Student: The target is 8-oxo-dGTP diphosphatase from Actinomycetes: MPDQLSELVESPGARPAVGVGMVLLRPDGAVLLGRRIKRGETPTWCLPGGHLEHGESFEHAAERETLEEAGLTVAHPRAFGVALNVVEGGLAAGVAADFTTGEPHPLEPHVFERWEWHSSARLPQPLFPATAALLSLWSETPPPPGWRTHRFAN

The starting design is a 67-residue minibinder: SFSFFYSDDPQSDEDDIEALKKLIEELINFLPPGVDVKKEIDKYPQDEPKGFYKIVDYLLSLLDKFQ

Co-folded model of the target and the binder:
């Protein structure tokens, strides 16, 4: 099959990037998702996350973004794998962590209108594309079309 | 429109490349001893993130062969 990454056409200004997504787990197995409402995008449900800052580990970036976006600290963050978009490029690292205490708050309301806990067995739709890829990896189900996922050894 | 992590800041390319380089080193460490990937990796441009996404794609596909 043709290599789809070799046929990418970059738009002026915006480019696929490297980011992280946090699978933050409540003791009952629910995961934290935000209603992403960023202007110019179809609304989706999305994990806490964003770009790495210079020199950050995946775990630190996911912790920082969760604090900045939802106001939560986490326990035991650990990167579990990556999702690569083979059509457009871009990569998301997945980090899993345990919820501790507190309530999530939409601290960046121009991007996330609210935070909700959702059962991993009944995820809301539609999911943000990188979130769908990372949650498929977390749940050990096949990735969505156009994504390649890899779970780190451990 | 596309709902992936996007950046319109050109300076973020350097941070992305650094993160991708660290990931590539980790992926190579998961390969069996004696697997030499340097010749294939060197085929891809390493001055922008696109080349590194291709290297990651190659390494992930190679790791799948050893599962």
């Amino acid at each position: 099959m043709p290599d789809q990454l070799s046929e990418l056409v970059e738009s002026p200004g915006a480019r696929p990037a490297v980011g992280v997504g946090m699978v933050l787990l409540r003791p009952d197995g629910a995961v934290l998702l935000g209603r992403r409402i960023k202007r110019g995008e179809t609304p989706t449900w999305c994990l806490p996350g964003g770009h790495l800052e210079h020199g950050e580990s995946f775990e630190h970036a996911a912790e920082r973004e969760t604090l900045e976006e939802a106001g939560l600290t986490v326990a035991h963050p650990r990167a579990f794998g990556v999702a690569l978009n083979v059509v457009e490029g871009g990569l998301a690292a997945g980090v899993a962590a345990d919820f501790t205490t507190g309530e999530p708050h939409p601290l960046e309301p121009h991007v996330f209108e609210r935070w909700e806990w959702h059962s991993s067995a009944r995820l809301p739709q539609p999911l943000f594309p990188a979130t769908a890829a990372l949650l498929s990896l977390w749940s050990e189900t096949p990735p969505p079309p156009g994504w390649r996922t890899h779970r780190f050894a451990n | 429109s596309f709902s992936f992590f996007y950046s319109d800041d050109p300076q973020s390319d350097e941070d992305d490349i650094e993160a991708l380089k660290k990931l590539i080193e980790e992926l190579i460490n998961f390969l069996p001893p004696g697997v030499d990937v340097k010749k294939e990796i060197d085929k891809y441009p390493q001055d922008e993130p696109k080349g590194f996404y291709k290297i990651v794609d190659y390494l992930l596909s190679l790791l799948d062969k050893f599962q």

Where do they meet?

Tutor: The binder's opening loop lies along target R15 to A17. Its helix 1 meets target V18, H54 and F152, and its helix 3 covers target L84, R148 and H150. All structures and binding outcomes here are computed, with no experiment behind them.

Student: What does the first step, D57N/S61Q in helix 3, do?

Tutor: It is predicted to bind more tightly and becomes the running best. Binder N57 replaces a salt bridge to target R148 with a hydrogen bond, keeps target L84 and adds L5. The longer binder Q61 rests against R148, which serine only grazes. Either swap could be responsible.

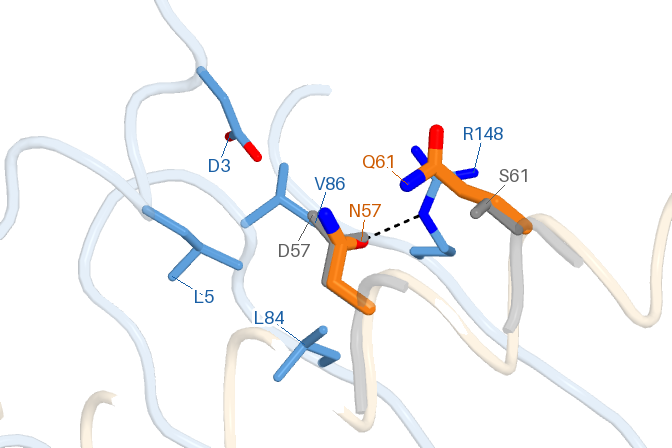
D57N/S61Q, with old side chains gray, new ones orange, and target residues including L5, L84 and R148 blue. Only one of the repeated predictions is pictured each time, with dashes for its possible hydrogen bonds; only those that persist from model to model count as bonds in the text.

Student: What about F2L/Y53I?

Tutor: That design is predicted to bind far more weakly. Binder position 2 hardly engages either way, while I53 loses tyrosine's hydrogen bond to the target A17 backbone and its contacts with V18, L84, G89 and G90. The missing ring and hydroxyl are the likelier cause.

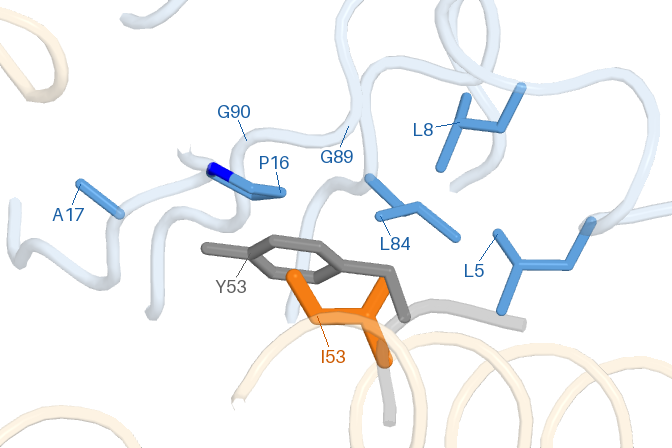
Y53I beside target L5, P16, A17 and L84.

Student: And leucine there, in Y53L/Q67N?

Tutor: Again, much weaker binding is predicted. Binder L53 touches target P16 and L91 but cannot replace the hydroxyl's bond to A17. The binder's terminal residue loses only a faint touch on target H150, so suspicion falls on position 53.

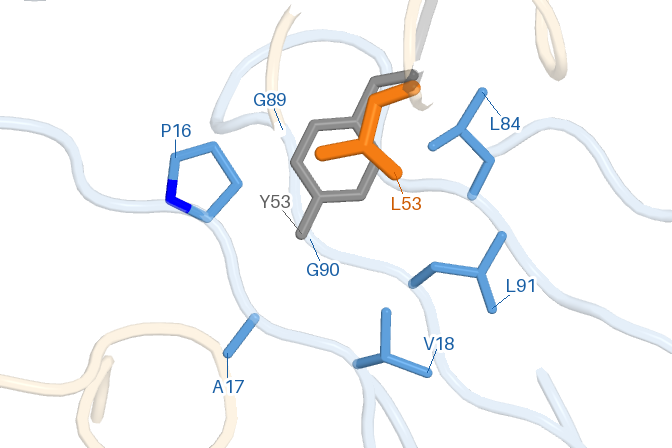
Y53L among target P16, A17, V18 and L91.

Student: How does N57K fare?

Tutor: It is expected to bind far more weakly. Binder N57 contacts target L5, L84 and R148, whereas lysine leaves no reliable placement to inspect. A long, positive side chain may be repelled by R148.

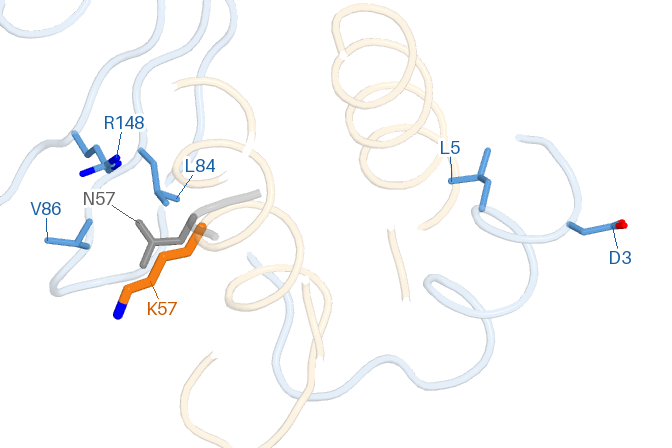
N57K near target L5, L84 and R148.

Student: What happens with D16Q, in helix 1?

Tutor: Predicted binding tightens, making this the running best. The residue still lies against target A17 and V18, but its hydrogen bond moves from the V18 backbone to that of P16. The binder shifts, bringing its Q11 against target A17 and V18. A longer, neutral amide plausibly suits this exposed backbone, despite some contacts lost elsewhere.

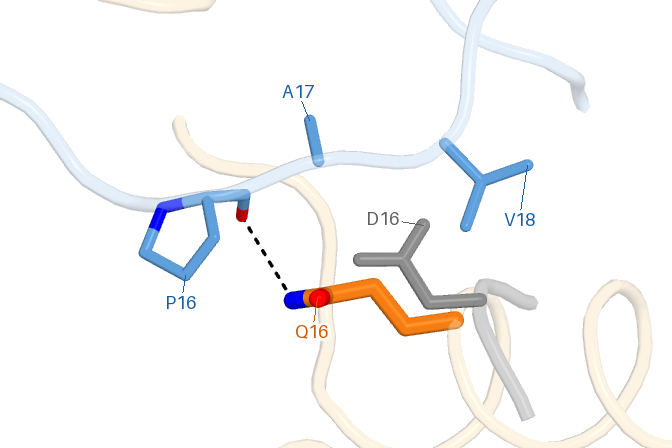
D16Q alongside target P16, A17 and V18.

Student: And S1Q/L23M?

Tutor: This pair is predicted to bind more weakly. Binder Q1 just brushes target E88, while M23 keeps leucine's contacts with target V82, L91 and F152 and adds F58. The contacts don't explain the decline.

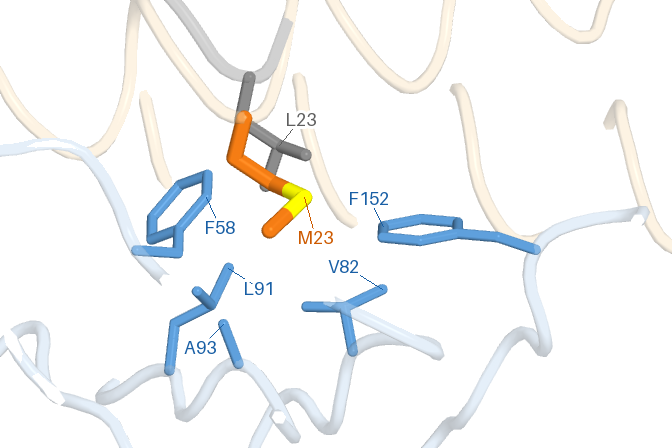
L23M amid target F58, V82, L91 and F152.

Student: What comes of S3N/E18A?

Tutor: Predicted binding is about the same, so the running best stays. In the binder's loop, N3 preserves serine's hydrogen bond to target E41. Binder A18 gives up hydrogen bonds to target H54 and G55, suggesting those are dispensable.

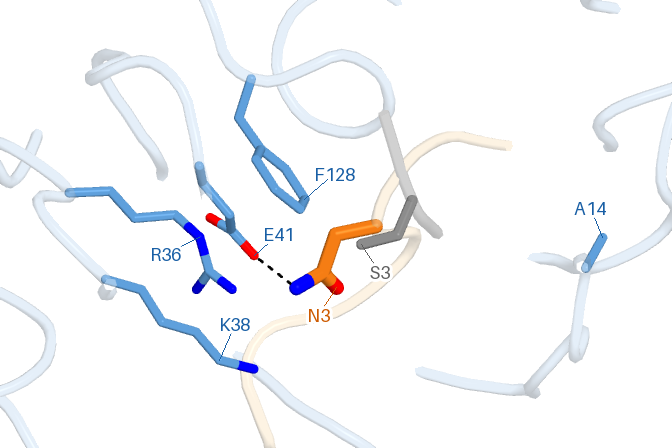
S3N near target R36, K38 and E41.

Student: And S3V/D8Q, both in that loop?

Tutor: The prediction is for far weaker binding. Valine trades the hydrogen bond to target E41 for packing against P129 and W147, and neutral glutamine loses the salt bridge to target K38. Either polar loss could matter.

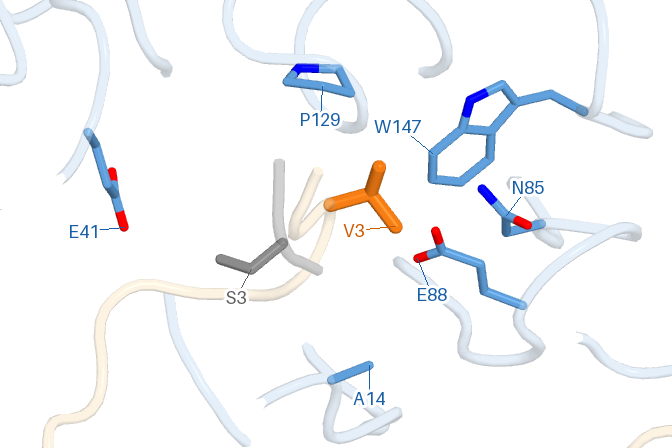
S3V with target E41, P129 and W147.

Student: How about F5Y/L20V?

Tutor: It is modelled as binding much more weakly. Beforehand, binder F5 touches target A14 and H51, and binder L20 touches target V18. Afterwards the arrangement is too uncertain to blame either the added hydroxyl or the shorter side chain.

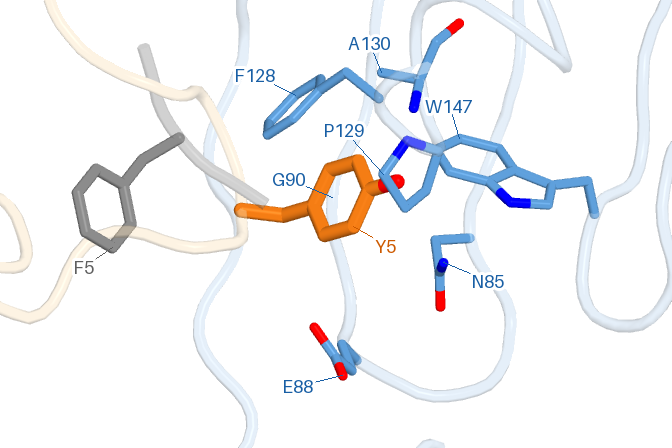
F5Y with target N85, E88, F128 and W147.

Student: What does A19V do in helix 1?

Tutor: Binding is predicted to weaken. Valine keeps target V18 and adds L52 and F58, while binder F2 leaves target P129. Perhaps the extra bulk nudges the binder, or valine's branching suits the helix less well.

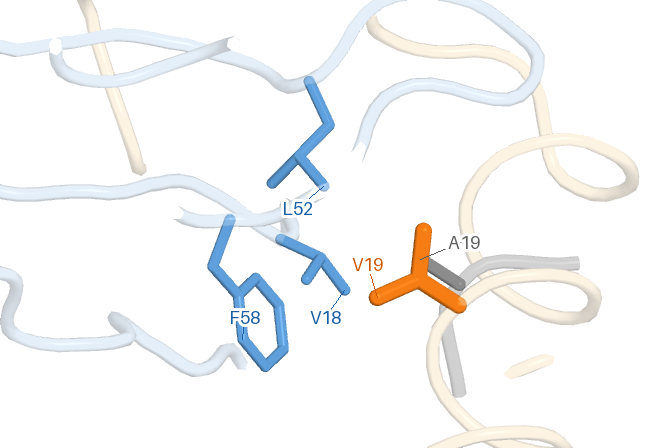
A19V beside target V18, L52 and F58.

Student: And Y6Q/P10Q?

Tutor: Expected binding hardly changes, and neither swap is kept. The binder shifts, and its Q6 exchanges tyrosine's packing against target C46, G49, G50 and F128 for a hydrogen bond to E65, which may compensate. Binder position 10 stays against target R15.

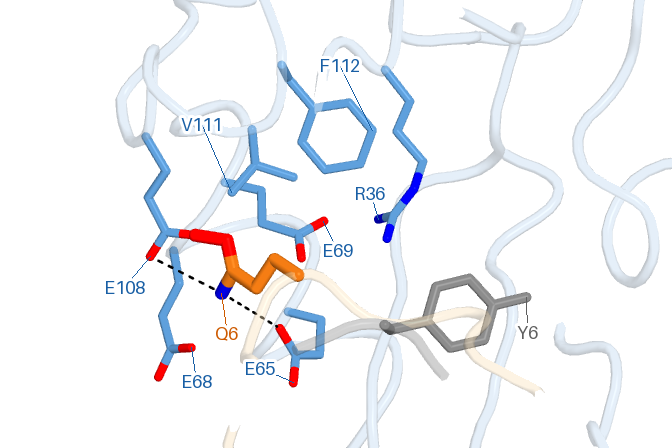
Y6Q near target R36, E65 and E69.

Student: What about a larger ring, F4W?

Tutor: It is predicted to bind about as tightly, so binder F4 stays. Tryptophan retains target A92, A130 and W147 but loses G90 and L91. The added size apparently buys nothing.

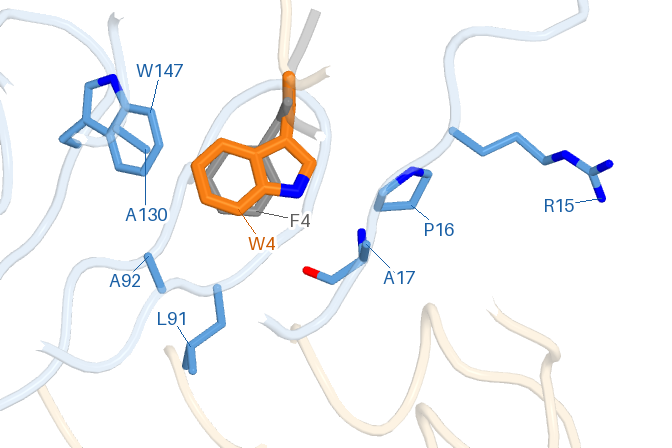
F4W among target L91, A92, A130 and W147.

Student: How does the step L27F/N57E turn out?

Tutor: Far weaker binding is predicted, with no dependable placement. In the running best, binder L27 only skims target H150 and F152, while binder N57 hydrogen-bonds to target R148. Glutamate, like lysine, may be too long there, though the new phenylalanine could also be responsible.

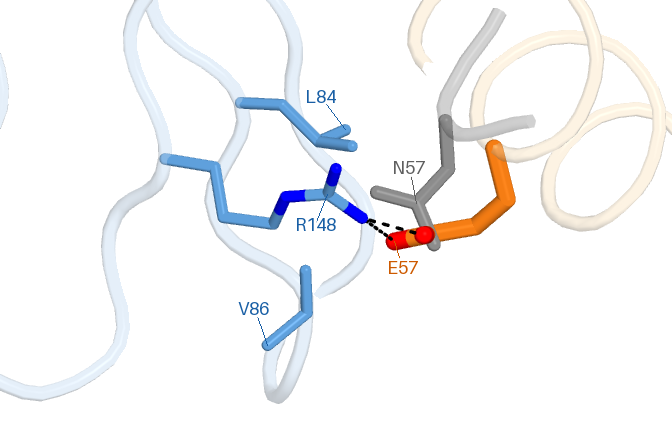
N57E beside target L84, V86 and R148.

Student: And F2E/F30E?

Tutor: This design is predicted to bind more tightly and takes over as the running best. Binder E2 gives up phenylalanine's contacts with target L8 and P129. In helix 1, where F30 scarcely reaches target F152, E30 lies against F152 and A153 and hydrogen-bonds to target H150 and the A153 backbone. Those bonds plausibly drive the gain, but neither swap appears alone.

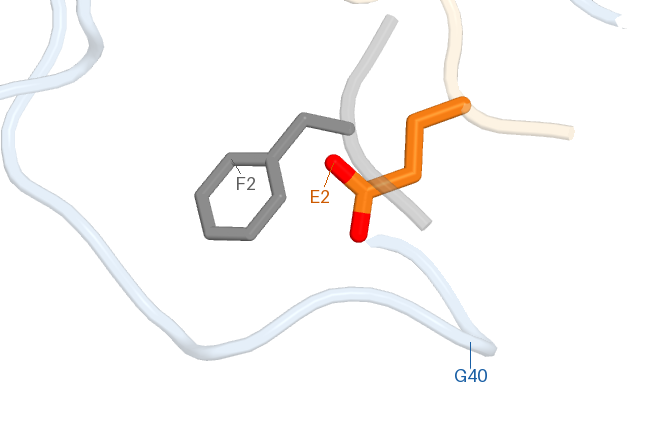
F2E near target G40, with the old binder laid onto the new pose.

Student: What follows from Q11A/A19E?

Tutor: Modelled binding is weaker. Alanine loses glutamine's packing against target A17, V18 and H51 and its hydrogen bonds to the V18 and L52 backbones. Binder E19 adds target L52, but binder Q16 loses its packing. Both swaps may contribute.

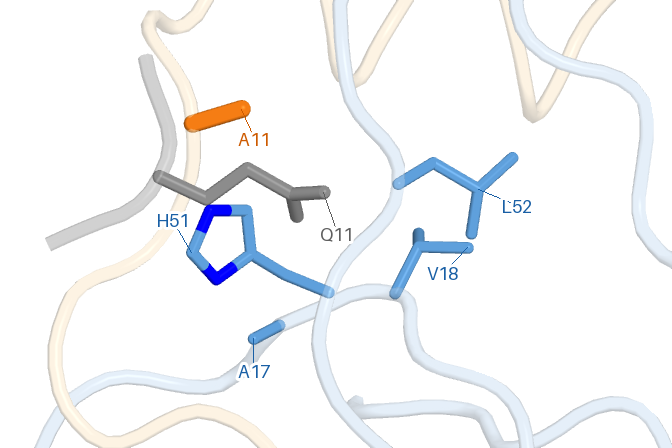
Q11A with target A17, V18, H51 and L52.

Student: And L60M, in helix 3?

Tutor: Predicted binding stays level, so leucine remains. Methionine keeps target L84, R148 and H150 and also reaches V82 and T149. Leucine seems to cover this patch well enough already.

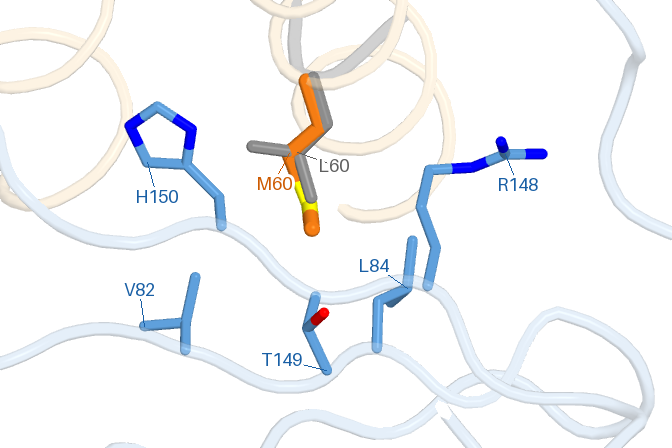
L60M against target V82, L84, R148 and H150.

Student: What about D9E/E30H?

Tutor: The pair is expected to bind more weakly. Binder position 9 keeps its backbone hydrogen bond to target H51, but binder H30 loses glutamate's bonds to target H150 and A153, the likelier cause. Binder Y6 also loses its backbone bond to target R36.

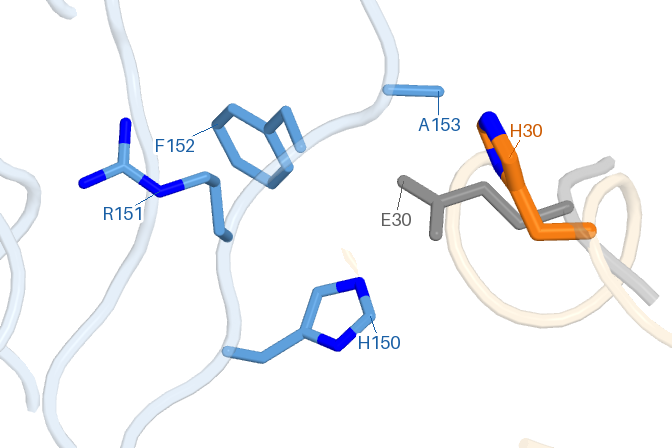
E30H near target H150, F152 and A153.

Student: Which design ranks highest overall?

Tutor: The one carrying F2E/D16Q/F30E/D57N/S61Q, confidently modelled and predicted to bind far more tightly than the start: SESFFYSDDPQSDEDQIEALKKLIEELINELPPGVDVKKEIDKYPQDEPKGFYKIVNYLLQLLDKFQ

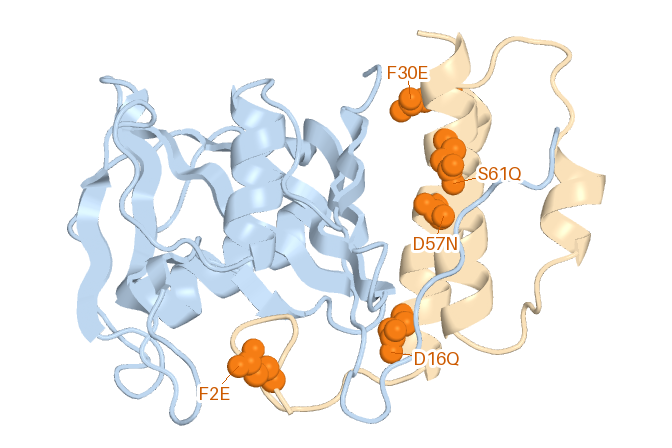
The whole final complex, target pale blue and binder pale orange, with side chains that differ from the start as orange spheres.

Student: So what does this target want from a binder?

Tutor: The predictions favor hydrogen bonds to the target backbone around P16 to V18, supplied by binder Q11, Q16 and Y53, whose ring also packs there. They favor a compact neutral amide at binder 57 and glutamine at 61 against target R148, and glutamate at binder 30 by target H150. Of the gains, only D16Q is isolated.

Elsewhere on the binder, they favor an aromatic ring at 4, a small alanine at 19, leucines at 20 and 23, and leucine or methionine at 60. Keeping position 3 polar and position 8 acidic appears to suit target E41 and K38.

They disfavor lysine at binder 57 and valine at 19 and, from paired swaps, aliphatic residues at 53, glutamate at 57, alanine at 11 and histidine at 30. Touching more of the target is not enough: larger side chains at binder 19, 23 and 60 add contacts without tighter predicted binding.